# Designing a minibinder against a Capsulimonas acetyltransferase

A tryptophan in a loop marks this site on an acetyltransferase from Capsulimonas. Around it lie a phenylalanine, some smaller nonpolar residues, arginines and many acidic side chains. Every structure and binding outcome here comes from computation, with nothing measured experimentally.

Target sequence: MTDLFIALAETEEDRVACFAIRREVFVVEQNVPAELEWDEHDAEALHILARDAHSHAPLGTARLVHYKPGIVKIGRVCVLAAARGRGVGASIMEFAWGESLRRGYTEAQLSAQVAVLDFYERLGYESFGEEFMDAGILHRMMRKSPIPPPR

Starting binder, 75 residues: QKRSSSSSSKLREEIRIAIDILEDLVAEKRKSPPIEFFRDRLKKLLEKYKEEGDYDEELVKRAEKVLKEADEILQ

Computed backbone of the complex, before any changes:
């Protein structure tokens, strides 16, 4: 496992790093139109940044967006190409889950590309609903529920 | 005064990224919720960058141009 430092992006420098990673992965690499990548939730979201613990290089990001009482959406999960295959994505998702619990959420939802459902399943997410297309790629909604069951 | 290095390079890169994002957004020539957010962030970064005294003037011109375009859309 790569030595990582993962935290909420609370400084301007860290927020810029989050947005830079998203631009590189989604806009440049995946050709997502900018008006679909950036949205009104970015101002209110909690942004997560993973850095290499030794070099401090930004490696990956995700965001947490309040959805409904008790439910958070995890989105914009991405890792720079040079940092893939090192467990960065899983570590970001585990941080996101822990942060969601600390903030009182009992369920997390996300939209996953069908090709990588197994990744999220190993982290405790289960798919629900039908497959759908998003930006030309087949997806399913996933959720981690129940989050420590109240019963 | 000349400085070369780490903080100036980071801030220059941060401004370039912020410019790129805002330019992509204003290219639609219509108001959208993220424009105000990214406009405000670029303003803060640019203010900080200009305080350094040895900044990339072409980058500053790009920033000022896209800020003007964003302000016009937001009116």

The binder meets the site with helices 1 and 2. Each trial changes the running best, which begins as the starting design.

## The binder's loop and helix 2

Within the binder, the Y55A change is predicted to leave affinity about the same. Neither tyrosine nor alanine makes steady contact with the target from this loop position, which probably explains the indifference. Y55 stays.

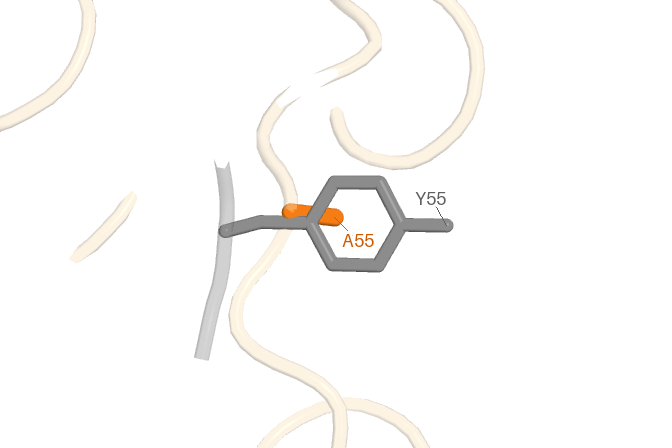
Y55A, with the old side chain gray and the new one orange; target residues, blue in close-ups, are too distant to be drawn here. Here and below, any dashes link polar atoms that lie close in one sampled model; the text follows the consensus of the predictions, so the two can differ.

F37L may render the binder less potent than the running best, according to the prediction. On helix 2, F37 rests against target F19, D42 and A43, whereas the leucine variant cannot be placed on the target with confidence. The broad aromatic ring likely spans this patch better than leucine can, and F37 is kept.

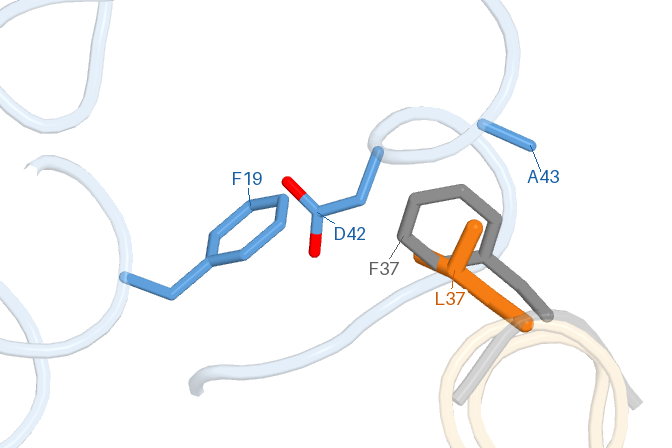
F37L laid onto the earlier design's pose, with target F19, D42 and A43.

## Around target R23

For the binder in complex with the target, D24E is computed to be an affinity-neutral change. D24 on helix 1 forms a salt bridge with target R23, and the longer glutamate keeps it while also lying against the arginine. Either acid seems to serve, and the running best is unchanged.

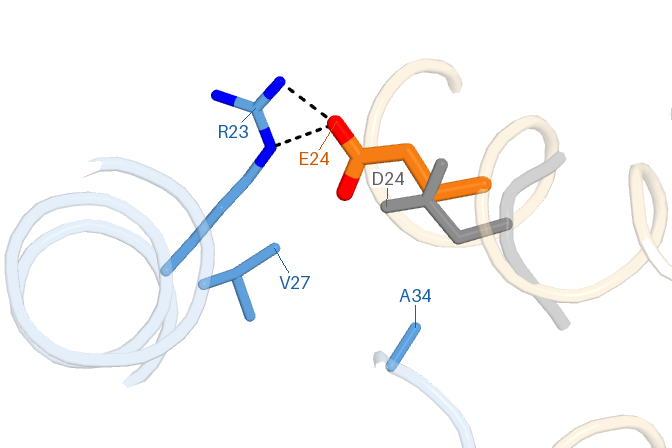
D24E beside target R23, V27 and A34.

With D24E+P33K included, the binder is expected to outbind the running best. Binder position 24 keeps its salt bridge to target R23, and K33 on helix 2 touches target E40 as the proline does. Since D24E alone is neutral, the gain appears to need P33K, by itself or in combination. Lysine may suit the acidic surroundings, though the contacts show no clear cause. Both changes are carried forward.

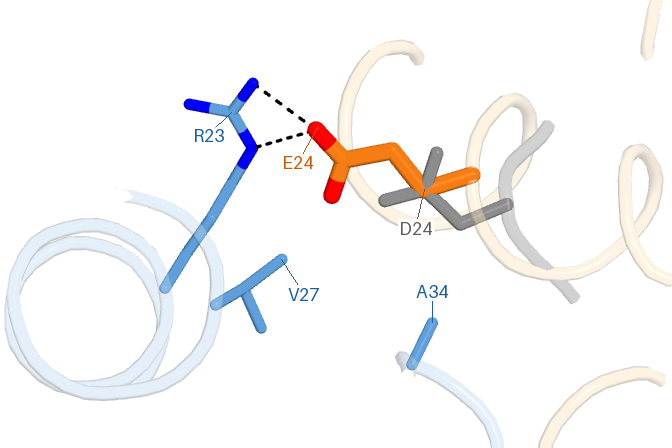
The D24E part of D24E+P33K, with target R23, V27 and A34.

The E24M change sharply decreases the binder's predicted affinity. Methionine has no charge to sustain the salt bridge between binder E24 and target R23, and the variant finds no reliable placement. Together with the similar showing of aspartate and glutamate, this suggests that negative charge matters here more than length. E24 stays.

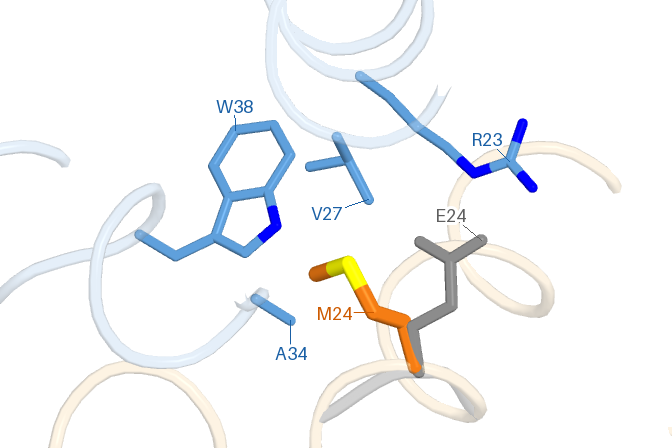
E24M laid onto the earlier design's pose, with target R23, V27, A34 and W38.

## From target E13 to the tryptophan loop

E14M is predicted to render the binder far more potent than the running best. On helix 1, E14 lies against target E13 and V16, bringing its negative charge close to that of E13. Methionine keeps both contacts and reaches target E12 as well. The likely benefit is relief from repulsion, along with a flexible nonpolar partner for the valine. E14M is carried forward.

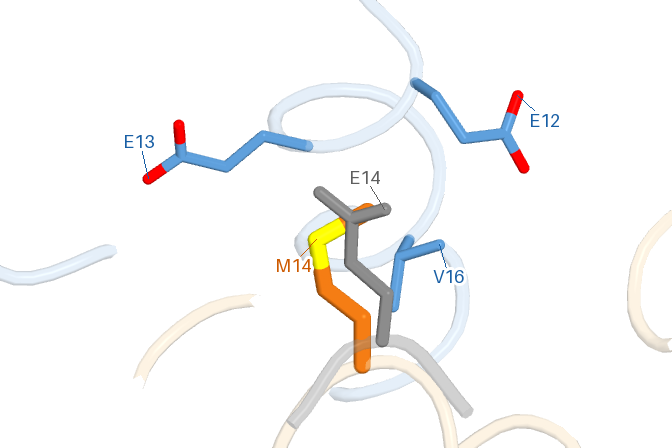
E14M with target E12, E13 and V16.

In the modelled complex, I21E is a strongly affinity-reducing change. I21 on helix 1 nestles against target F19 and W38, and with glutamate there the binder's position becomes uncertain. Placing a charge against these rings probably costs both nonpolar packing and the acid's contact with water. I21 is retained.

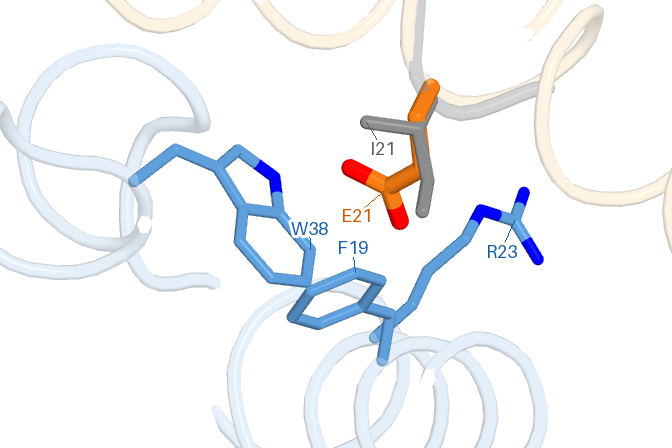
I21E laid onto the earlier design's pose, with target F19, R23 and W38.

As long as P34I is included, the binder is expected to fall far short of the running best. P34 on helix 2 sits against target loop residues W38 and D39, while isoleucine touches D39 and D42 and leaves the tryptophan.

Other contacts shift too. Binder M14 loses target E12, binder L25 loses target A34, and binder E24 moves its packing from target R23 to A34. Binder D20 gains a salt bridge to target R23, and binder R41 settles against target E12. Proline's compact ring may seat the binder on the loop in a way these new contacts cannot replace. P34 stays.

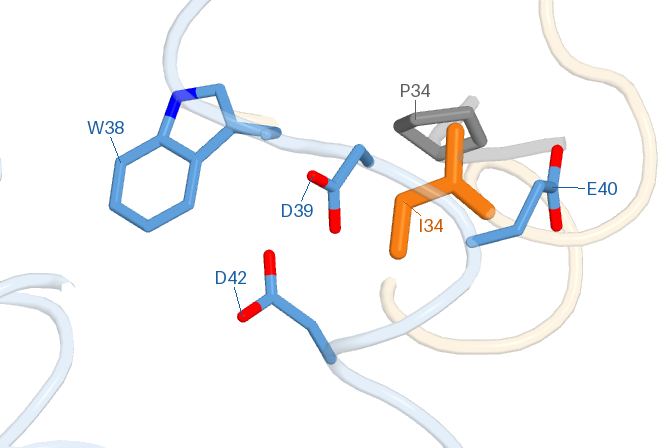
P34I with target W38, D39, E40 and D42.

## Along binder helix 1

Within the binder, D20L+E28G greatly decreases computed affinity. Binder D20 lies against target R23, but L20 meets target E12 instead, suggesting that the binder has shifted. Glycine removes binder E28's contact with target E35, along with the close approach of their like charges. Binder F37 also loses target D42, and binder R41 loses target F19. Leucine may favor another placement, or glycine may loosen the helix, but the trial cannot separate their effects. Neither is kept.

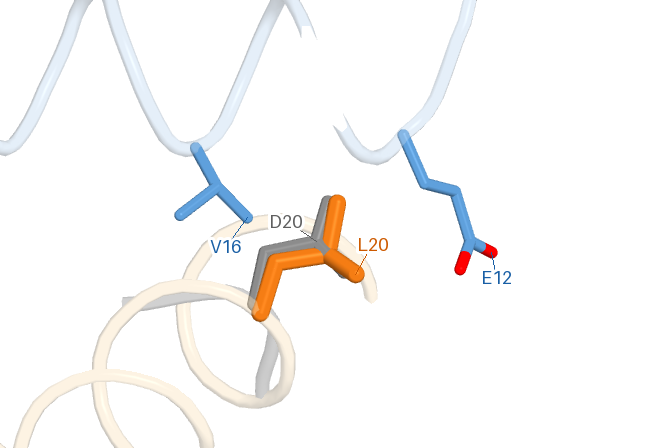
D20L, with the old binder laid onto the new pose, beside target E12 and V16.

A18I may make the binder more potent than the running best, the prediction indicates. A18 has no steady contact with the target, whereas isoleucine reaches target V16. The larger nonpolar side chain plausibly fills space beside the valine, outweighing the loss of contact between binder R41 and target F19. A18I is carried forward.

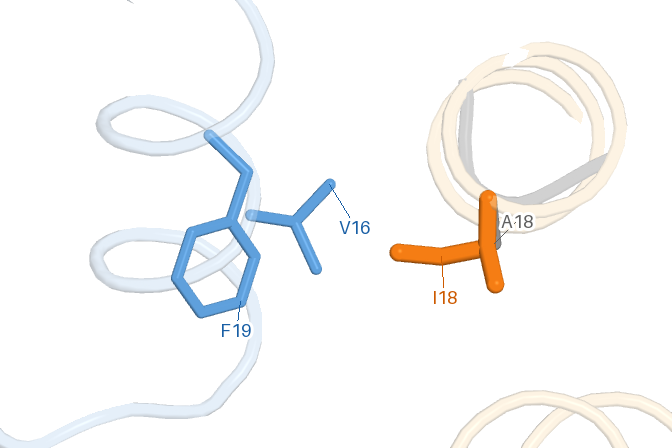
A18I with target V16 and F19.

For the modelled complex, E24K+L45F is an affinity-reducing pair of changes. Binder K24 touches target V27, but replaces the salt bridge to target R23 with a nearby positive charge. On helix 2, L45 only grazes target E12, while phenylalanine rests on E12 and V16. The charge reversal is a plausible cause given E24M, although neither change is tested alone. Both are dropped.

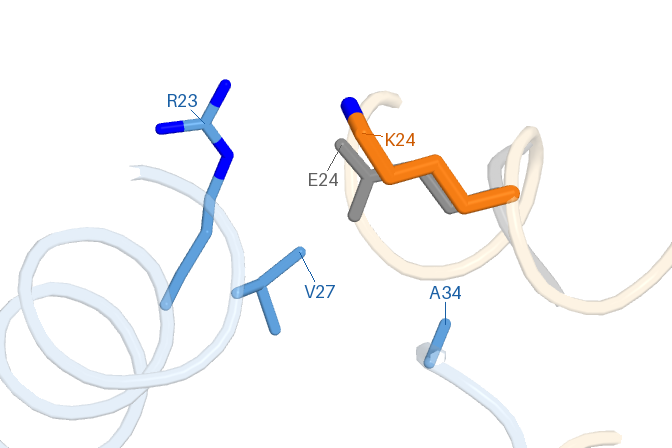
The E24K part of E24K+L45F, with target R23, V27 and A34.

## Around target F19 and W38

With F38E included, the binder is predicted to underperform the running best by a wide margin. Binder F38 on helix 2 contacts target F19 and W38. Glutamate keeps only F19, and the neighboring binder F37 loses its own contact with that ring. A charge appears to disrupt this aromatic cluster, so F38 stays.

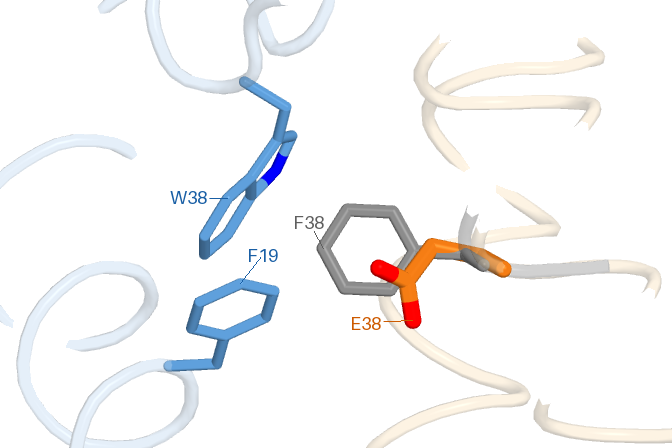
F38E with target F19 and W38.

The R41M change does not appreciably alter the binder's predicted affinity. R41 on helix 2 forms a salt bridge with target E12 but also sits near the positive charge of target R15. Methionine gives up both interactions and leans on target F19. The gains and losses may roughly cancel, and R41 remains.

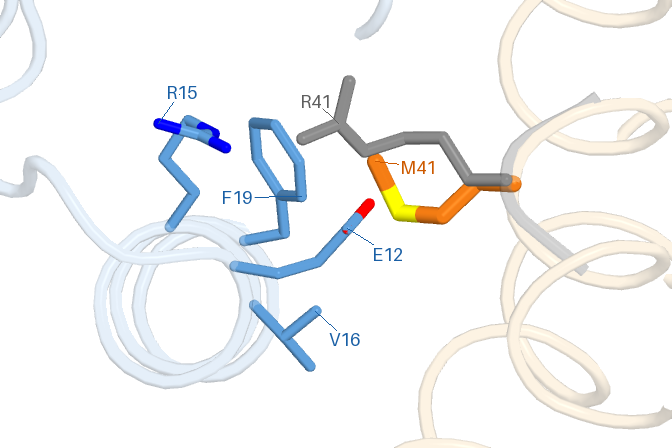
R41M with target E12, R15, V16 and F19.

L25K is expected to render the binder far less potent than the running best. Leucine and lysine both touch target A34 and W38 from helix 1, so the contacts alone do not explain the drop. One inference is that lysine pays for bringing a charged group into a nonpolar spot that leucine fits well. L25 is kept.

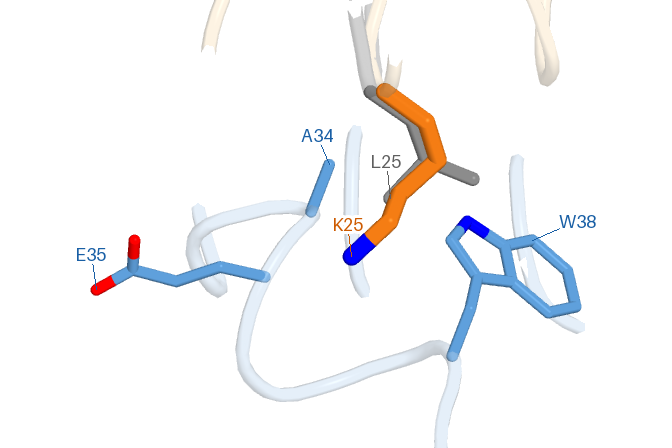
L25K with target A34, E35 and W38.

## The binder's outer positions and the helix 1 face

For the binder in complex with the target, E52L is computed to be affinity-neutral. Neither side chain steadily engages the target from this part of helix 2, so swapping charge for nonpolar bulk probably matters little to the interface. E52 stays.

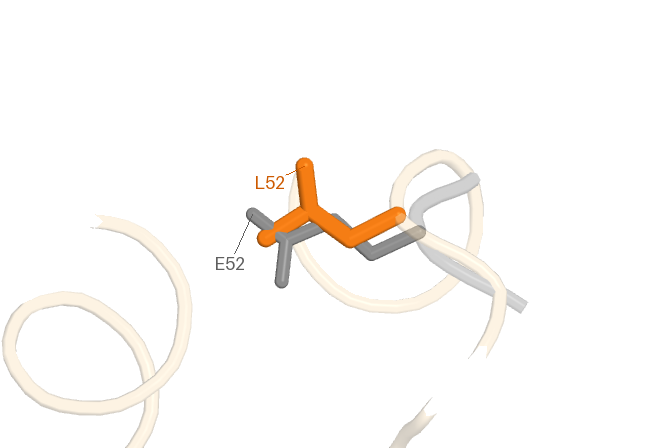
E52L, with no target residue near enough to be drawn.

With R12K+D20P included, the binder is predicted to track the running best closely. Binder position 12 makes no lasting target contact with either residue, and P20 lies against target R23 as D20 does. Proline often strains a helix, but no net penalty appears for this pair. An acid therefore seems dispensable at binder position 20. Neither change is adopted.

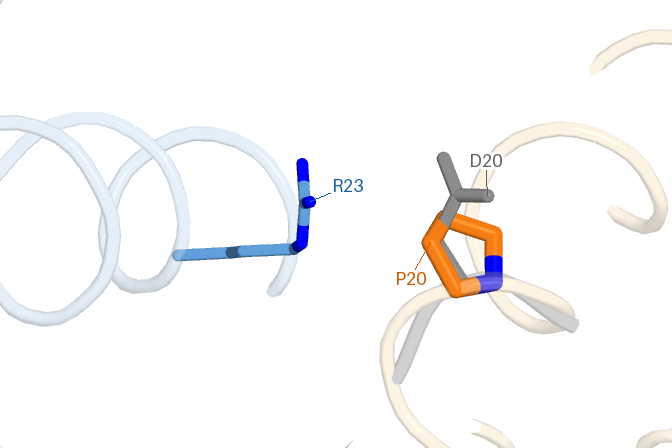
The D20P part of R12K+D20P, with target R23.

Within the binder, I17V leaves modelled affinity about where it is. Both residues contact target V16 and A20 from helix 1, so the smaller branched side chain apparently covers enough of the same surface. I17 remains.

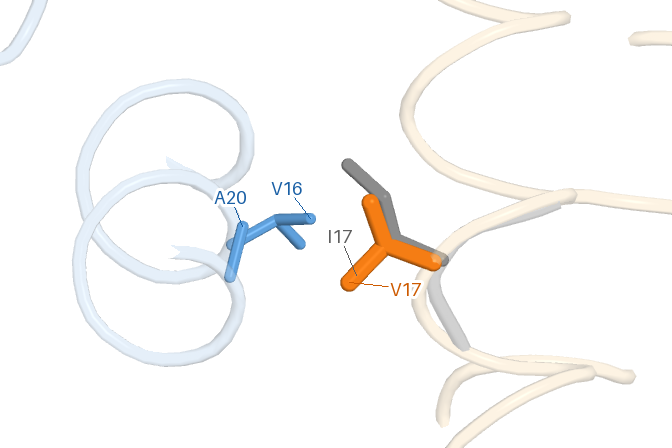
I17V with target V16 and A20.

## The whole interface

The best design overall carries E14M+A18I+D24E+P33K. It is predicted to bind far better than the start, with a confidently modelled interface.

Final binder: QKRSSSSSSKLREMIRIIIDILEELVAEKRKSKPIEFFRDRLKKLLEKYKEEGDYDEELVKRAEKVLKEADEILQ

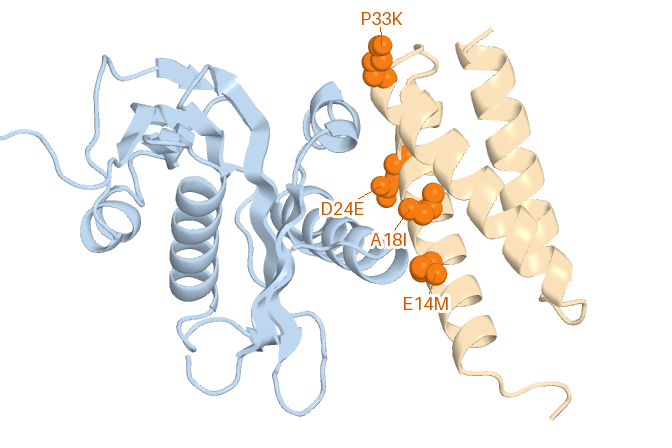
The final complex, with the target pale blue, the binder pale orange and the side chains that differ from the start shown as orange spheres.

The predictions favor a nonpolar core over target F19 and W38, made of aliphatic I21 and L25, compact P34, and aromatic F37 and F38 on the binder. They also favor nonpolar cover for target V16, with methionine at binder position 14, isoleucine at 18, and isoleucine or valine at 17.

Among the charged contacts, they favor an acid at binder position 24 to pair with target R23. Lysine at binder position 33, near target E40, is favored in the company of binder E24. Binder position 41 accepts arginine or methionine, and the changes tried away from the interface offer no predicted gain.

The predictions argue against an acid at binder position 14 beside target E13, against charges in the core at binder positions 21, 25 and 38, and against losing the acid at 24. Within the binder they also disfavor leucine at 37, isoleucine at 34 and the combination D20L+E28G.